# Engineering an antibody Fv against PqqD

A valine flanked by glutamates stood out on a helix of coenzyme PQQ synthesis protein D (PqqD) from Desulfobulbaceae, offering an antibody Fv a nonpolar foothold on an acidic surface. Every structure and every effect on binding described here was predicted by computation, not measured.

Target sequence: MNIKIKLNSIYRQADNIVTRKVMDETLLVPISGDLASMDELYTLNDTGAFIWQALDGTRTLAEIGKQLEQEYDTPLEAIEVDMLEIMSGLAGAGLIDGEA

Starting Fv: VH: EVQLQESGPSLVKPSQTLSLTCSVTGDSIADQPWSWIRKFPGNKLEYMGYIYSYDYTYYHPSLKSRISITRDTSKNQYYLQLNSVTTEDTATYYCASYFLDVWGAGTTVTVSS VL: DIVLTQSPATLSVTPGDSVSLSCRASQSVYRKLHWYQQKSHESPRLLIKYVNNLESGIPSRFSGSGSGTDFTLSINSVETEDFGMYFCQQSNNDPSTFGGGTKLEIK

Predicted structure:
Amino acid sequence: MNIKIKLNSIYRQADNIVTRKVMDETLLVPISGDLASMDELYTLNDTGAFIWQALDGTRTLAEIGKQLEQEYDTPLEAIEVDMLEIMSGLAGAGLIDGEA
Amino acid sequence: EVQLQESGPSLVKPSQTLSLTCSVTGDSIADQPWSWIRKFPGNKLEYMGYIYSYDYTYYHPSLKSRISITRDTSKNQYYLQLNSVTTEDTATYYCASYFLDVWGAGTTVTVSS
Amino acid sequence: DIVLTQSPATLSVTPGDSVSLSCRASQSVYRKLHWYQQKSHESPRLLIKYVNNLESGIPSRFSGSGSGTDFTLSINSVETEDFGMYFCQQSNNDPSTFGGGTKLEIK
Repeated sequence: MNIKIKLNSIYRQADNIVTRKVMDETLLVPISGDLASMDELYTLNDTGAFIWQALDGTRTLAEIGKQLEQEYDTPLEAIEVDMLEIMSGLAGAGLIDGEA
Repeated sequence: EVQLQESGPSLVKPSQTLSLTCSVTGDSIADQPWSWIRKFPGNKLEYMGYIYSYDYTYYHPSLKSRISITRDTSKNQYYLQLNSVTTEDTATYYCASYFLDVWGAGTTVTVSS
Repeated sequence: DIVLTQSPATLSVTPGDSVSLSCRASQSVYRKLHWYQQKSHESPRLLIKYVNNLESGIPSRFSGSGSGTDFTLSINSVETEDFGMYFCQQSNNDPSTFGGGTKLEIK
């Protein structure tokens, strides 16, 4: 079942995912469960890593986007569209849980 | 169920403006980005751009000087305008959700004298 | 722009055959590669997102694989309803781009 990404929804990291930082990229490394058999590790750039670290089940994506706006000199709308793309990728890889 | 439907003229003369409407039912357009795509004769698909909240837009660089995407959230519609068309703009035009998982039926527009 | 090259341009098969359709990107698109089917007189239909994530309602005979620059859509035991056009699409770089398509036709 595919998670539909909504800015007013709250999401959290899937269980048993650790991060590894390699140069300027963050790798998501599943350490148990079905995800541990993935053919390719999931990489995130700095923006993706920021979002990933904020997925603790307490904030909506809209709230996380406002935090990103404070960190980057980029219009909130552009950040939100980028977040929808990043979250859709994480959902497709089974790396997040969330309320629909 | 989200549904999209394109409407507008099927024939436009060269140098005129092509104007299309996408009507969305089953969800509000206000909180998501929405796309326009076209398919040329010969099966070539081109992503044209999207519109998002506060009328933020993204346009394909090759169309940037001629394209305008706008919306009216009170009517739950968004619009495509393509200025100064030529016969090379003859295509089937689709509206679609940003993730391209829901598409309209498409409308064929011919640019001809 | 990222160019997606699909091959072959046309693939003629008999129902029951298994086939693979290729999509090659001009630079890495990581896992942001998606597959669509388009039958005559219909709109495109999303089959697979993010390389290998099957869209709801798509038969399990469809599968995807690959990473980086080389991607494959596989159909195990083609059925008559599968004939039509297949397109890949990348969402890694703006503008998003599509491949030129593979026509799957009856032999």

Binder residues carry the label VH or VL, and unlabelled residues belong to the target. Numbering runs sequentially along each chain and follows no antibody scheme. In the starting design, which was the first running best, VH gathered around that valine, V81, and covered the helix from E77 to S88. VL met the stretch from E85 to G92, along with loop residues N2 and E40.

## 1. VH Y50W, VH Y52R and VL R31F

VH Y50 rested on V81, VH Y52 lay against E77, E80 and V81 with a hydrogen bond to E80, and VL R31 formed a salt bridge with E40. With tryptophan, arginine and phenylalanine in their places, the modelled interaction became far weaker, and the variant was dropped. No reliable pose emerged. Added bulk and charge beside V81 may have spoiled the fit.

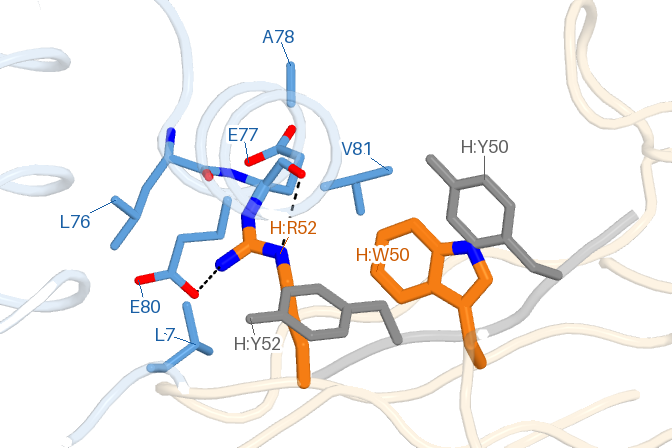
VH Y52R and VH Y50W near E77, E80 and V81, with old side chains gray, new ones orange and target residues blue. These views use one predicted model apiece and draw its polar contacts as dashes; only those that persist from model to model count as bonds in the text.

## 2. VH Y50H, VH Y56E and VH F99I

These mutations replaced the rings touching V81 (VH Y50), E77 and A78 (VH Y56), and L84 and S88 (VH F99). The predicted effect was strongly negative, and the starting design stayed. The complex could not be placed with confidence, but a glutamate beside E77 would plausibly be repelled.

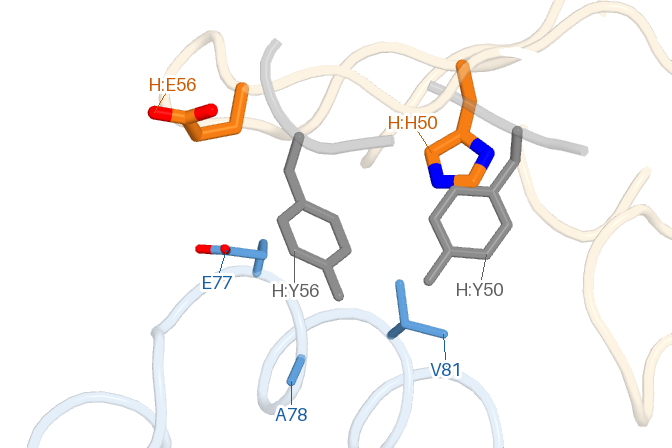
VH Y56E and VH Y50H beside E77, A78 and V81.

## 3. VH Y56R, VH F99H and VL S56P

Arginine replaced VH Y56 at E77 and A78, histidine replaced VH F99 at L84 and S88, and proline replaced VL S56, which grazed N2. The set was predicted to diminish binding greatly and was discarded. Its pose was uncertain. Although arginine might complement the acidic helix, any attraction apparently failed to offset the other changes.

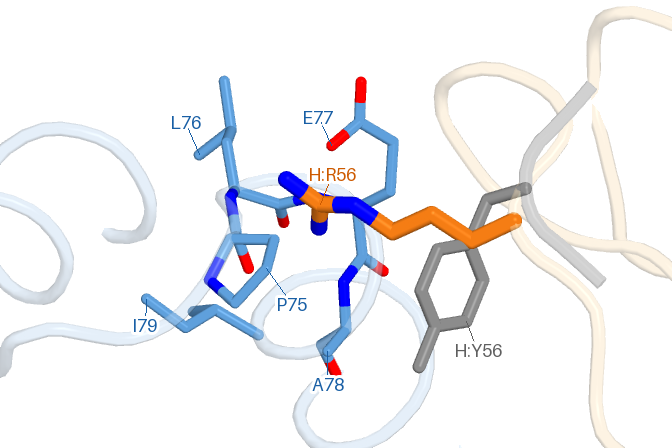
VH Y56R near E77 and A78, with the variant laid onto the earlier pose.

## 4. VH Y98F and VL D94L

VH Y98, which leaned on V81, lost its hydroxyl, while VL D94, with no lasting contact, became leucine. The pair was predicted to be harmless but offered no clear gain and was not kept. VH F98 touched both V81 and E85, and VL Y30 reached T43. The ring alone seemed sufficient here.

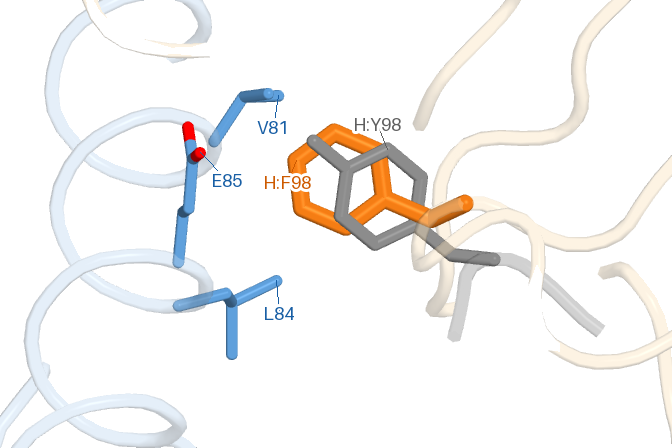
VH Y98F with V81, L84 and E85.

## 5. VH Y56R, VH Y98D and VL R31K

Charged residues replaced VH Y56, on E77 and A78, and VH Y98, on V81, while VL R31, the partner of E40, became lysine. This was computed to be highly unfavorable and was rejected. There was no dependable structure, though an aspartate between nonpolar V81 and acidic E85 would probably suit neither.

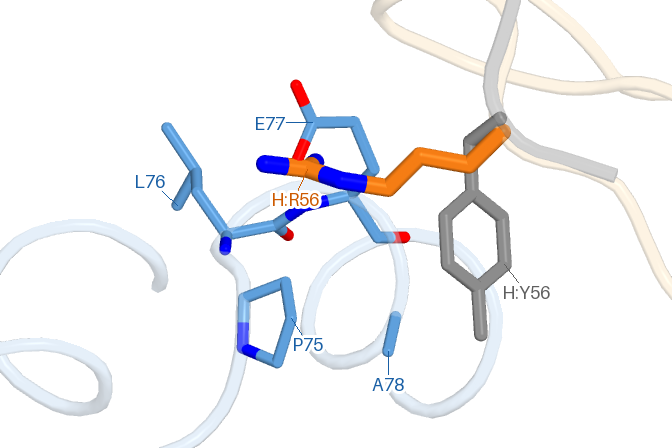
VH Y56R beside L76, E77 and A78, superimposed on the earlier pose.

## 6. VH Y56R, VL Y50A and VL S91K

Arginine again replaced VH Y56 at E77 and A78. VL Y50, which covered S88 and G89 and hydrogen-bonded to S88, became alanine, and VL S91, hydrogen-bonded to E85, became lysine. The modelled interaction grew much weaker, so the running best stood. The pose was unresolved, but alanine could hardly have filled the space of a tyrosine.

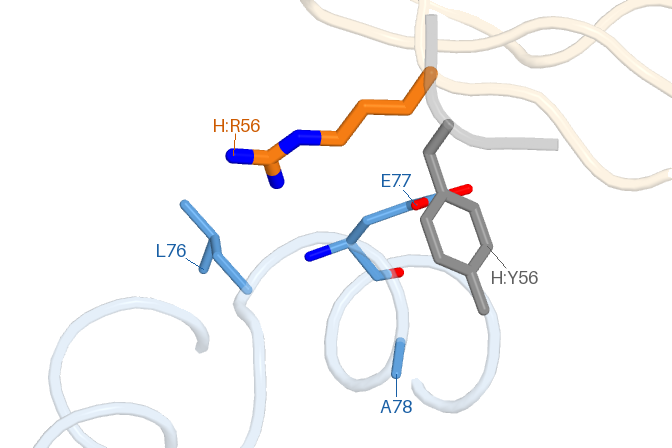
VH Y56R with L76, E77 and A78.

## 7. VH P33W and VH Y52A

VH P33, nestled against V81 and L84, grew to tryptophan, while VH Y52, spanning E77, E80 and V81, shrank to alanine. The exchange was predicted to be very harmful and was dropped. No trustworthy pose resulted. Crowding at one position, a gap at the other, or both could have been responsible.

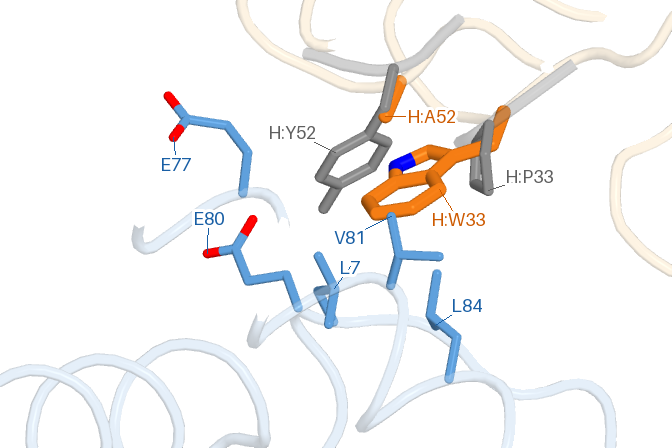
VH P33W and VH Y52A near E80, V81 and L84, overlaid on the earlier pose.

## 8. VH Y52I and VH F99Y

Isoleucine replaced VH Y52, the hydrogen-bond partner of E80, and VH F99, against L84 and S88, acquired a hydroxyl. The predicted effect was sharply negative, leaving the starting design in place. The pose was again uncertain. Every replacement of VH Y52 had fared badly, suggesting that it mattered, although none was tested alone.

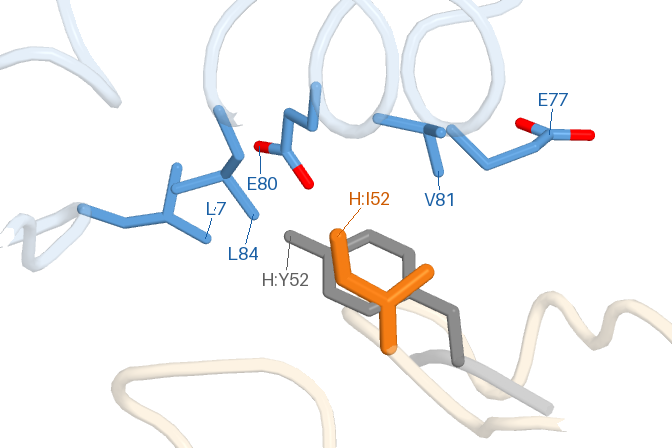
VH Y52I beside E77, E80 and V81.

## 9. VL S56D and VL N92Q

VL S56, which only brushed N2, became aspartate, and VL N92, without a stable contact, became glutamine. The pair was predicted to boost binding and became the running best.

VL D56 hydrogen-bonded to N2, while VL Q92 remained unengaged. Nearby, the VL L54 backbone also bonded to N2 and VL E55 formed a salt bridge with K4, although VL K49 approached that same positive charge. A carboxylate reaches farther than a serine hydroxyl and readily accepts hydrogen bonds, so it probably helped secure the target's N-terminus.

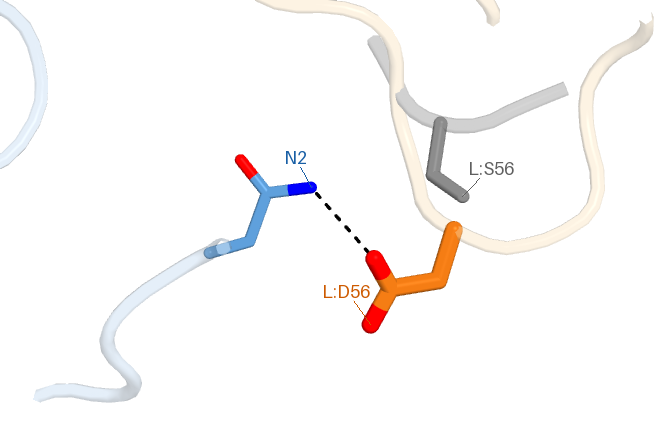
VL S56D next to N2.

## 10. VH D31N and VH S53Y

VH D31 and VH S53, in faint contact with L7 and E77 respectively, became asparagine and tyrosine. The variant was computed to be unfavorable and was set aside. VH N31 still grazed L7, while VH Y53 lay against E77 and E80 and hydrogen-bonded to E80. These added contacts did not explain the decline.

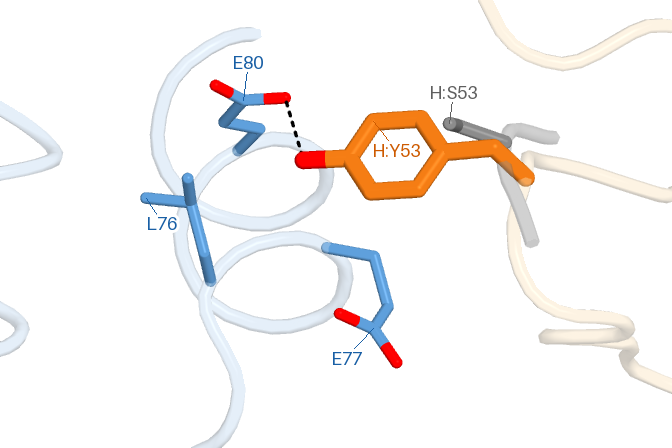
VH S53Y with L76, E77 and E80.

## 11. VH Y54D, VH F99L and VL D56S

Aspartate replaced VH Y54 on E77, leucine replaced VH F99 on L84 and S88, and VL D56, bonded to N2, reverted to serine. The modelled interaction became far weaker, and none of these mutations was retained.

VH D54 made no lasting contact, VH L99 kept only S88, and VL S56 lost the hydrogen bond. The Fv shifted, drawing VH Y50, VH Y52 and VH Y56 off V81. Loosening several anchors together may have dislodged the central packing.

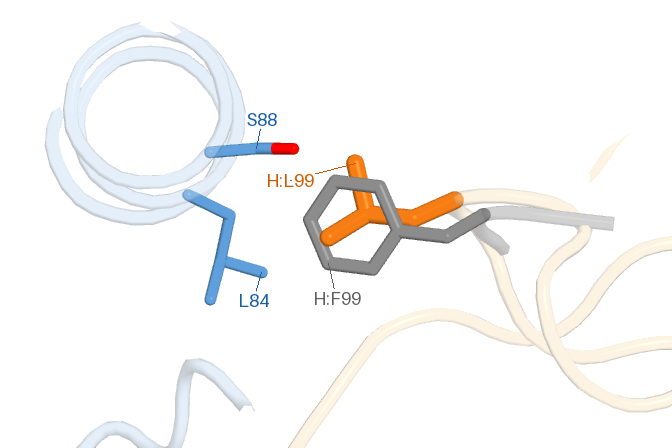
VH F99L beside L84 and S88.

## 12. VH Q32Y, VH Y54E and VH Y98F

VH Q32 had no stable contact, VH Y54 touched E77, and VH Y98 by now rested on E85 and hydrogen-bonded to it. Changing them to tyrosine, glutamate and phenylalanine was predicted to be helpful, and all three entered the running best.

VH Y32 settled on L84, VH F98 met V81 and E85, and VH F99 also reached E85, while VH E54 disengaged. Better coverage of the nonpolar patch probably outweighed the lost contacts. Since VH Y98F had seemed neutral in variant 4, VH Y32 was a plausible contributor, though its effect was not isolated.

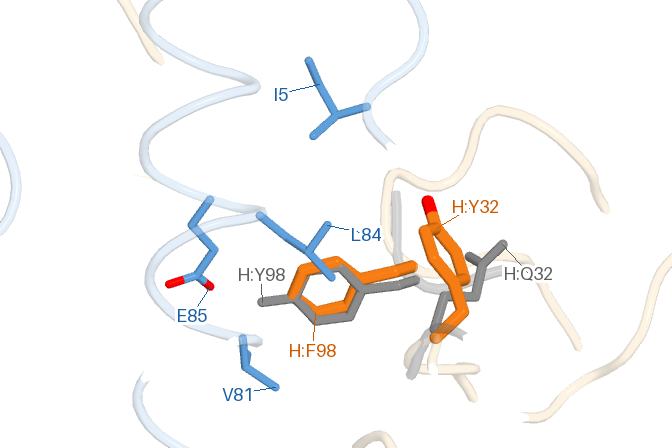
VH Y98F and VH Q32Y around V81, L84 and E85.

## 13. VL Y30F and VL S96A

Each mutation removed a hydroxyl from a residue with no persistent target contact. The predicted effect was neutral, and the running best was unchanged. Neither new side chain engaged the target, and a new hydrogen bond from VL Y50 to the G89 backbone brought no evident benefit.

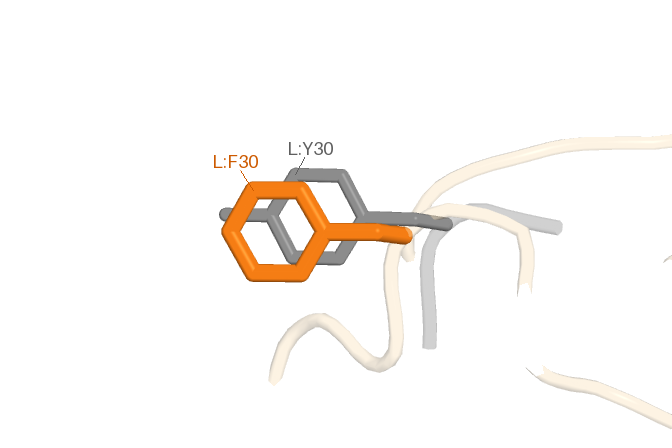
VL Y30F, with no target residue near enough to draw.

## 14. VH A30S, VL N53V and VL D94K

VL N53, which lay on G92 and hydrogen-bonded to its backbone, became valine. VH A30 and VL D94, neither in regular contact, became serine and lysine. The modelled interaction grew stronger, making this variant the running best.

Of the new residues, only VL V53 touched the target, still at G92. Glycine leaves the helix surface open, and a compact nonpolar group may have covered it at a lower desolvation cost than an amide. Trading aspartate for lysine may also have suited the acidic target at a distance.

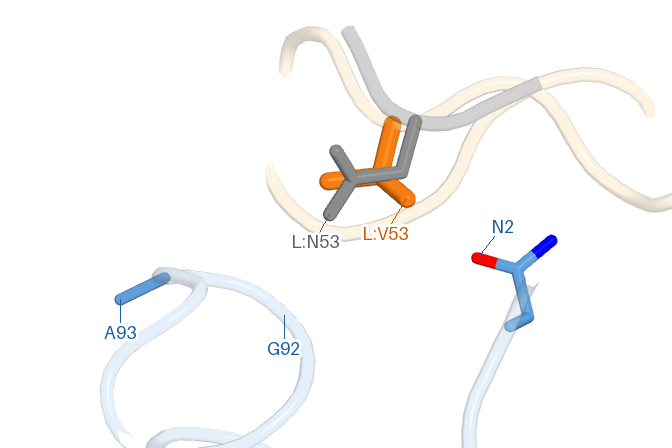
VL N53V near N2, G92 and A93.

## 15. VH F98Y and VH D101H

VH F98, against V81 and E85, regained its hydroxyl, and histidine replaced VH D101, which formed a salt bridge with K4. The pair was predicted to diminish binding and was not adopted. VH Y98 hydrogen-bonded to E85 but left V81, and VH H101 scarcely reached K4. The new bond apparently could not repay the lost ion pair and packing.

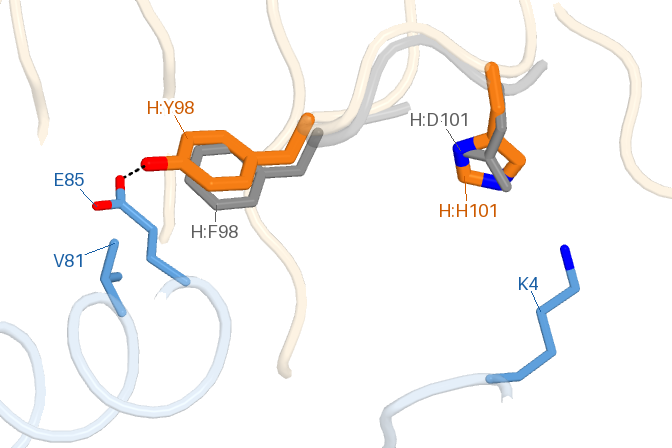
VH F98Y and VH D101H with K4, V81 and E85.

## 16. VL N93K and VL S96A

Lysine and alanine replaced two residues of the third VL binding loop, neither in sustained contact with PqqD. The modelled interaction stayed about the same, and the running best was retained. The replacements also stood clear of the target, which probably explained the indifference.

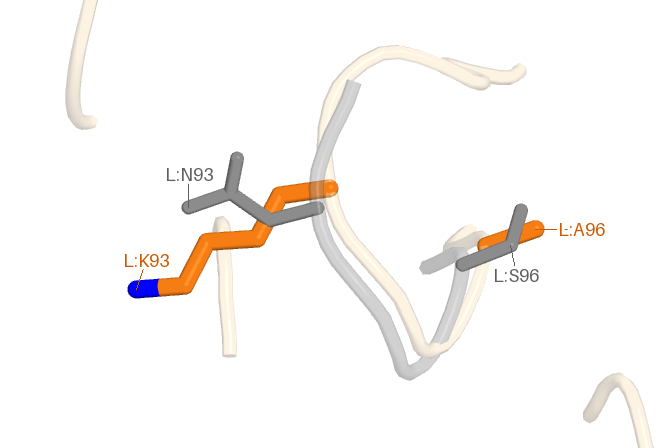
VL N93K and VL S96A, with no target residue within drawing range.

## 17. VH Y32V, VH F99L and VL L54V

Smaller side chains replaced VH Y32 on L84, VH F99 on L84, E85 and S88, and VL L54, whose backbone bonded to N2. The result was computed to be very unfavorable and was discarded.

All three replacements merely skimmed the target, and VH P33 slipped from L84 to V81. As in variant 11, VH L99 failed to cover L84, suggesting that nonpolar character was insufficient without the reach of a ring.

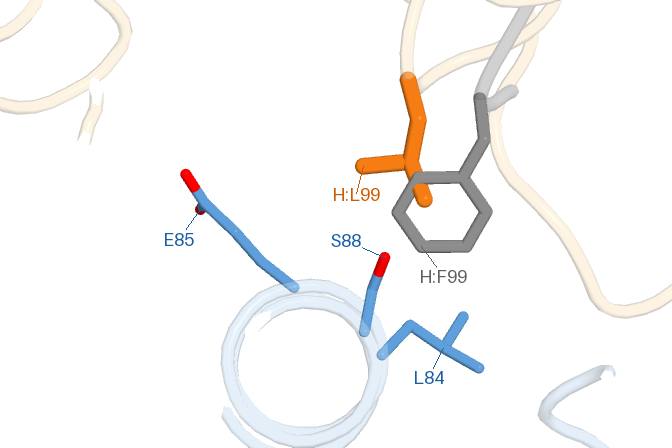
VH F99L near L84, E85 and S88.

## 18. VH S53I, VH D101F and VL V53Y

VH S53 hydrogen-bonded to E77, VH D101 paired with K4, and VL V53 sat on G92. Substituting isoleucine, phenylalanine and tyrosine was predicted to be severely harmful, and the running best stood.

In a shifted pose, VH I53 only grazed E77 and E80, VH F101 brushed S88, and VL Y53 covered G92 and A93. K4 found new partners in VH D27 and VH Y32, and VL K49 bonded to the M1 backbone, but VH Y56 left V81 and VL L54 lost its bond to N2. Replacing polar anchors with bulk likely forced a poorer fit.

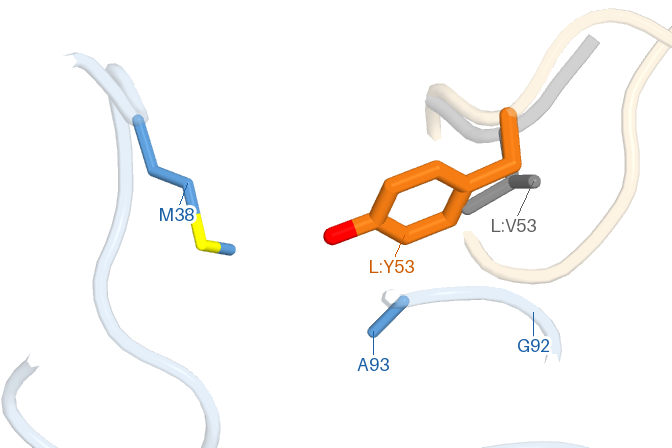
VL V53Y near G92 and A93, with the old binder laid onto the new pose.

## The resulting design

Variant 14 was the best overall, with a modelled interaction far stronger than that of the starting design and a confidently predicted interface. It carried VH A30S, VH Q32Y, VH Y54E, VH Y98F, VL N53V, VL S56D, VL N92Q and VL D94K.

Final Fv: VH: EVQLQESGPSLVKPSQTLSLTCSVTGDSISDYPWSWIRKFPGNKLEYMGYIYSEDYTYYHPSLKSRISITRDTSKNQYYLQLNSVTTEDTATYYCASFFLDVWGAGTTVTVSS VL: DIVLTQSPATLSVTPGDSVSLSCRASQSVYRKLHWYQQKSHESPRLLIKYVNVLEDGIPSRFSGSGSGTDFTLSINSVETEDFGMYFCQQSQNKPSTFGGGTKLEIK

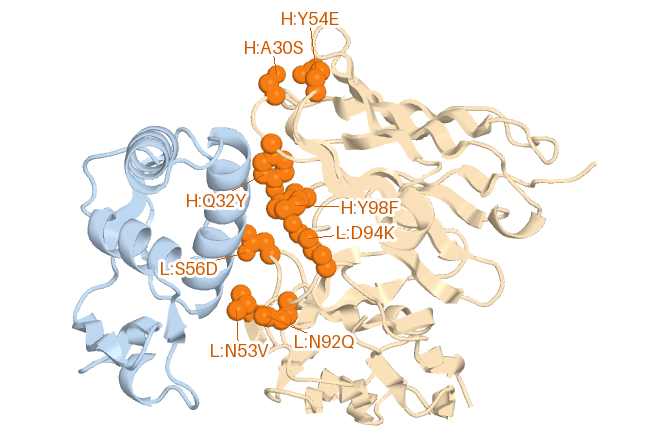
The final complex, with PqqD pale blue, the Fv pale orange and side chains that differ from the start as orange spheres.

## What PqqD wants from a binder

The predictions favored aromatic cover over the helix: VH Y50, VH Y52, VH Y56 and VH F98 around V81, and VH Y32 and VH F99, beside compact VH P33, on L84. Farther along, they favored VL Y50 over S88 and G89, and a small nonpolar residue, VL V53, on G92.

Polar anchors framed this core. The hydroxyls of VH Y52 and VH S53 bonded to E80 and E77, while the target's N-terminus was best served by acidic partners: VL D56 for N2, and VL E55 and VH D101 for K4.

Because mutations always came in groups, these individual roles remained inferences. Overall, the predictions argued against swapping the central rings for charged or smaller residues, enlarging VH P33 or VH S53, and removing the acidic groups that held N2 and K4.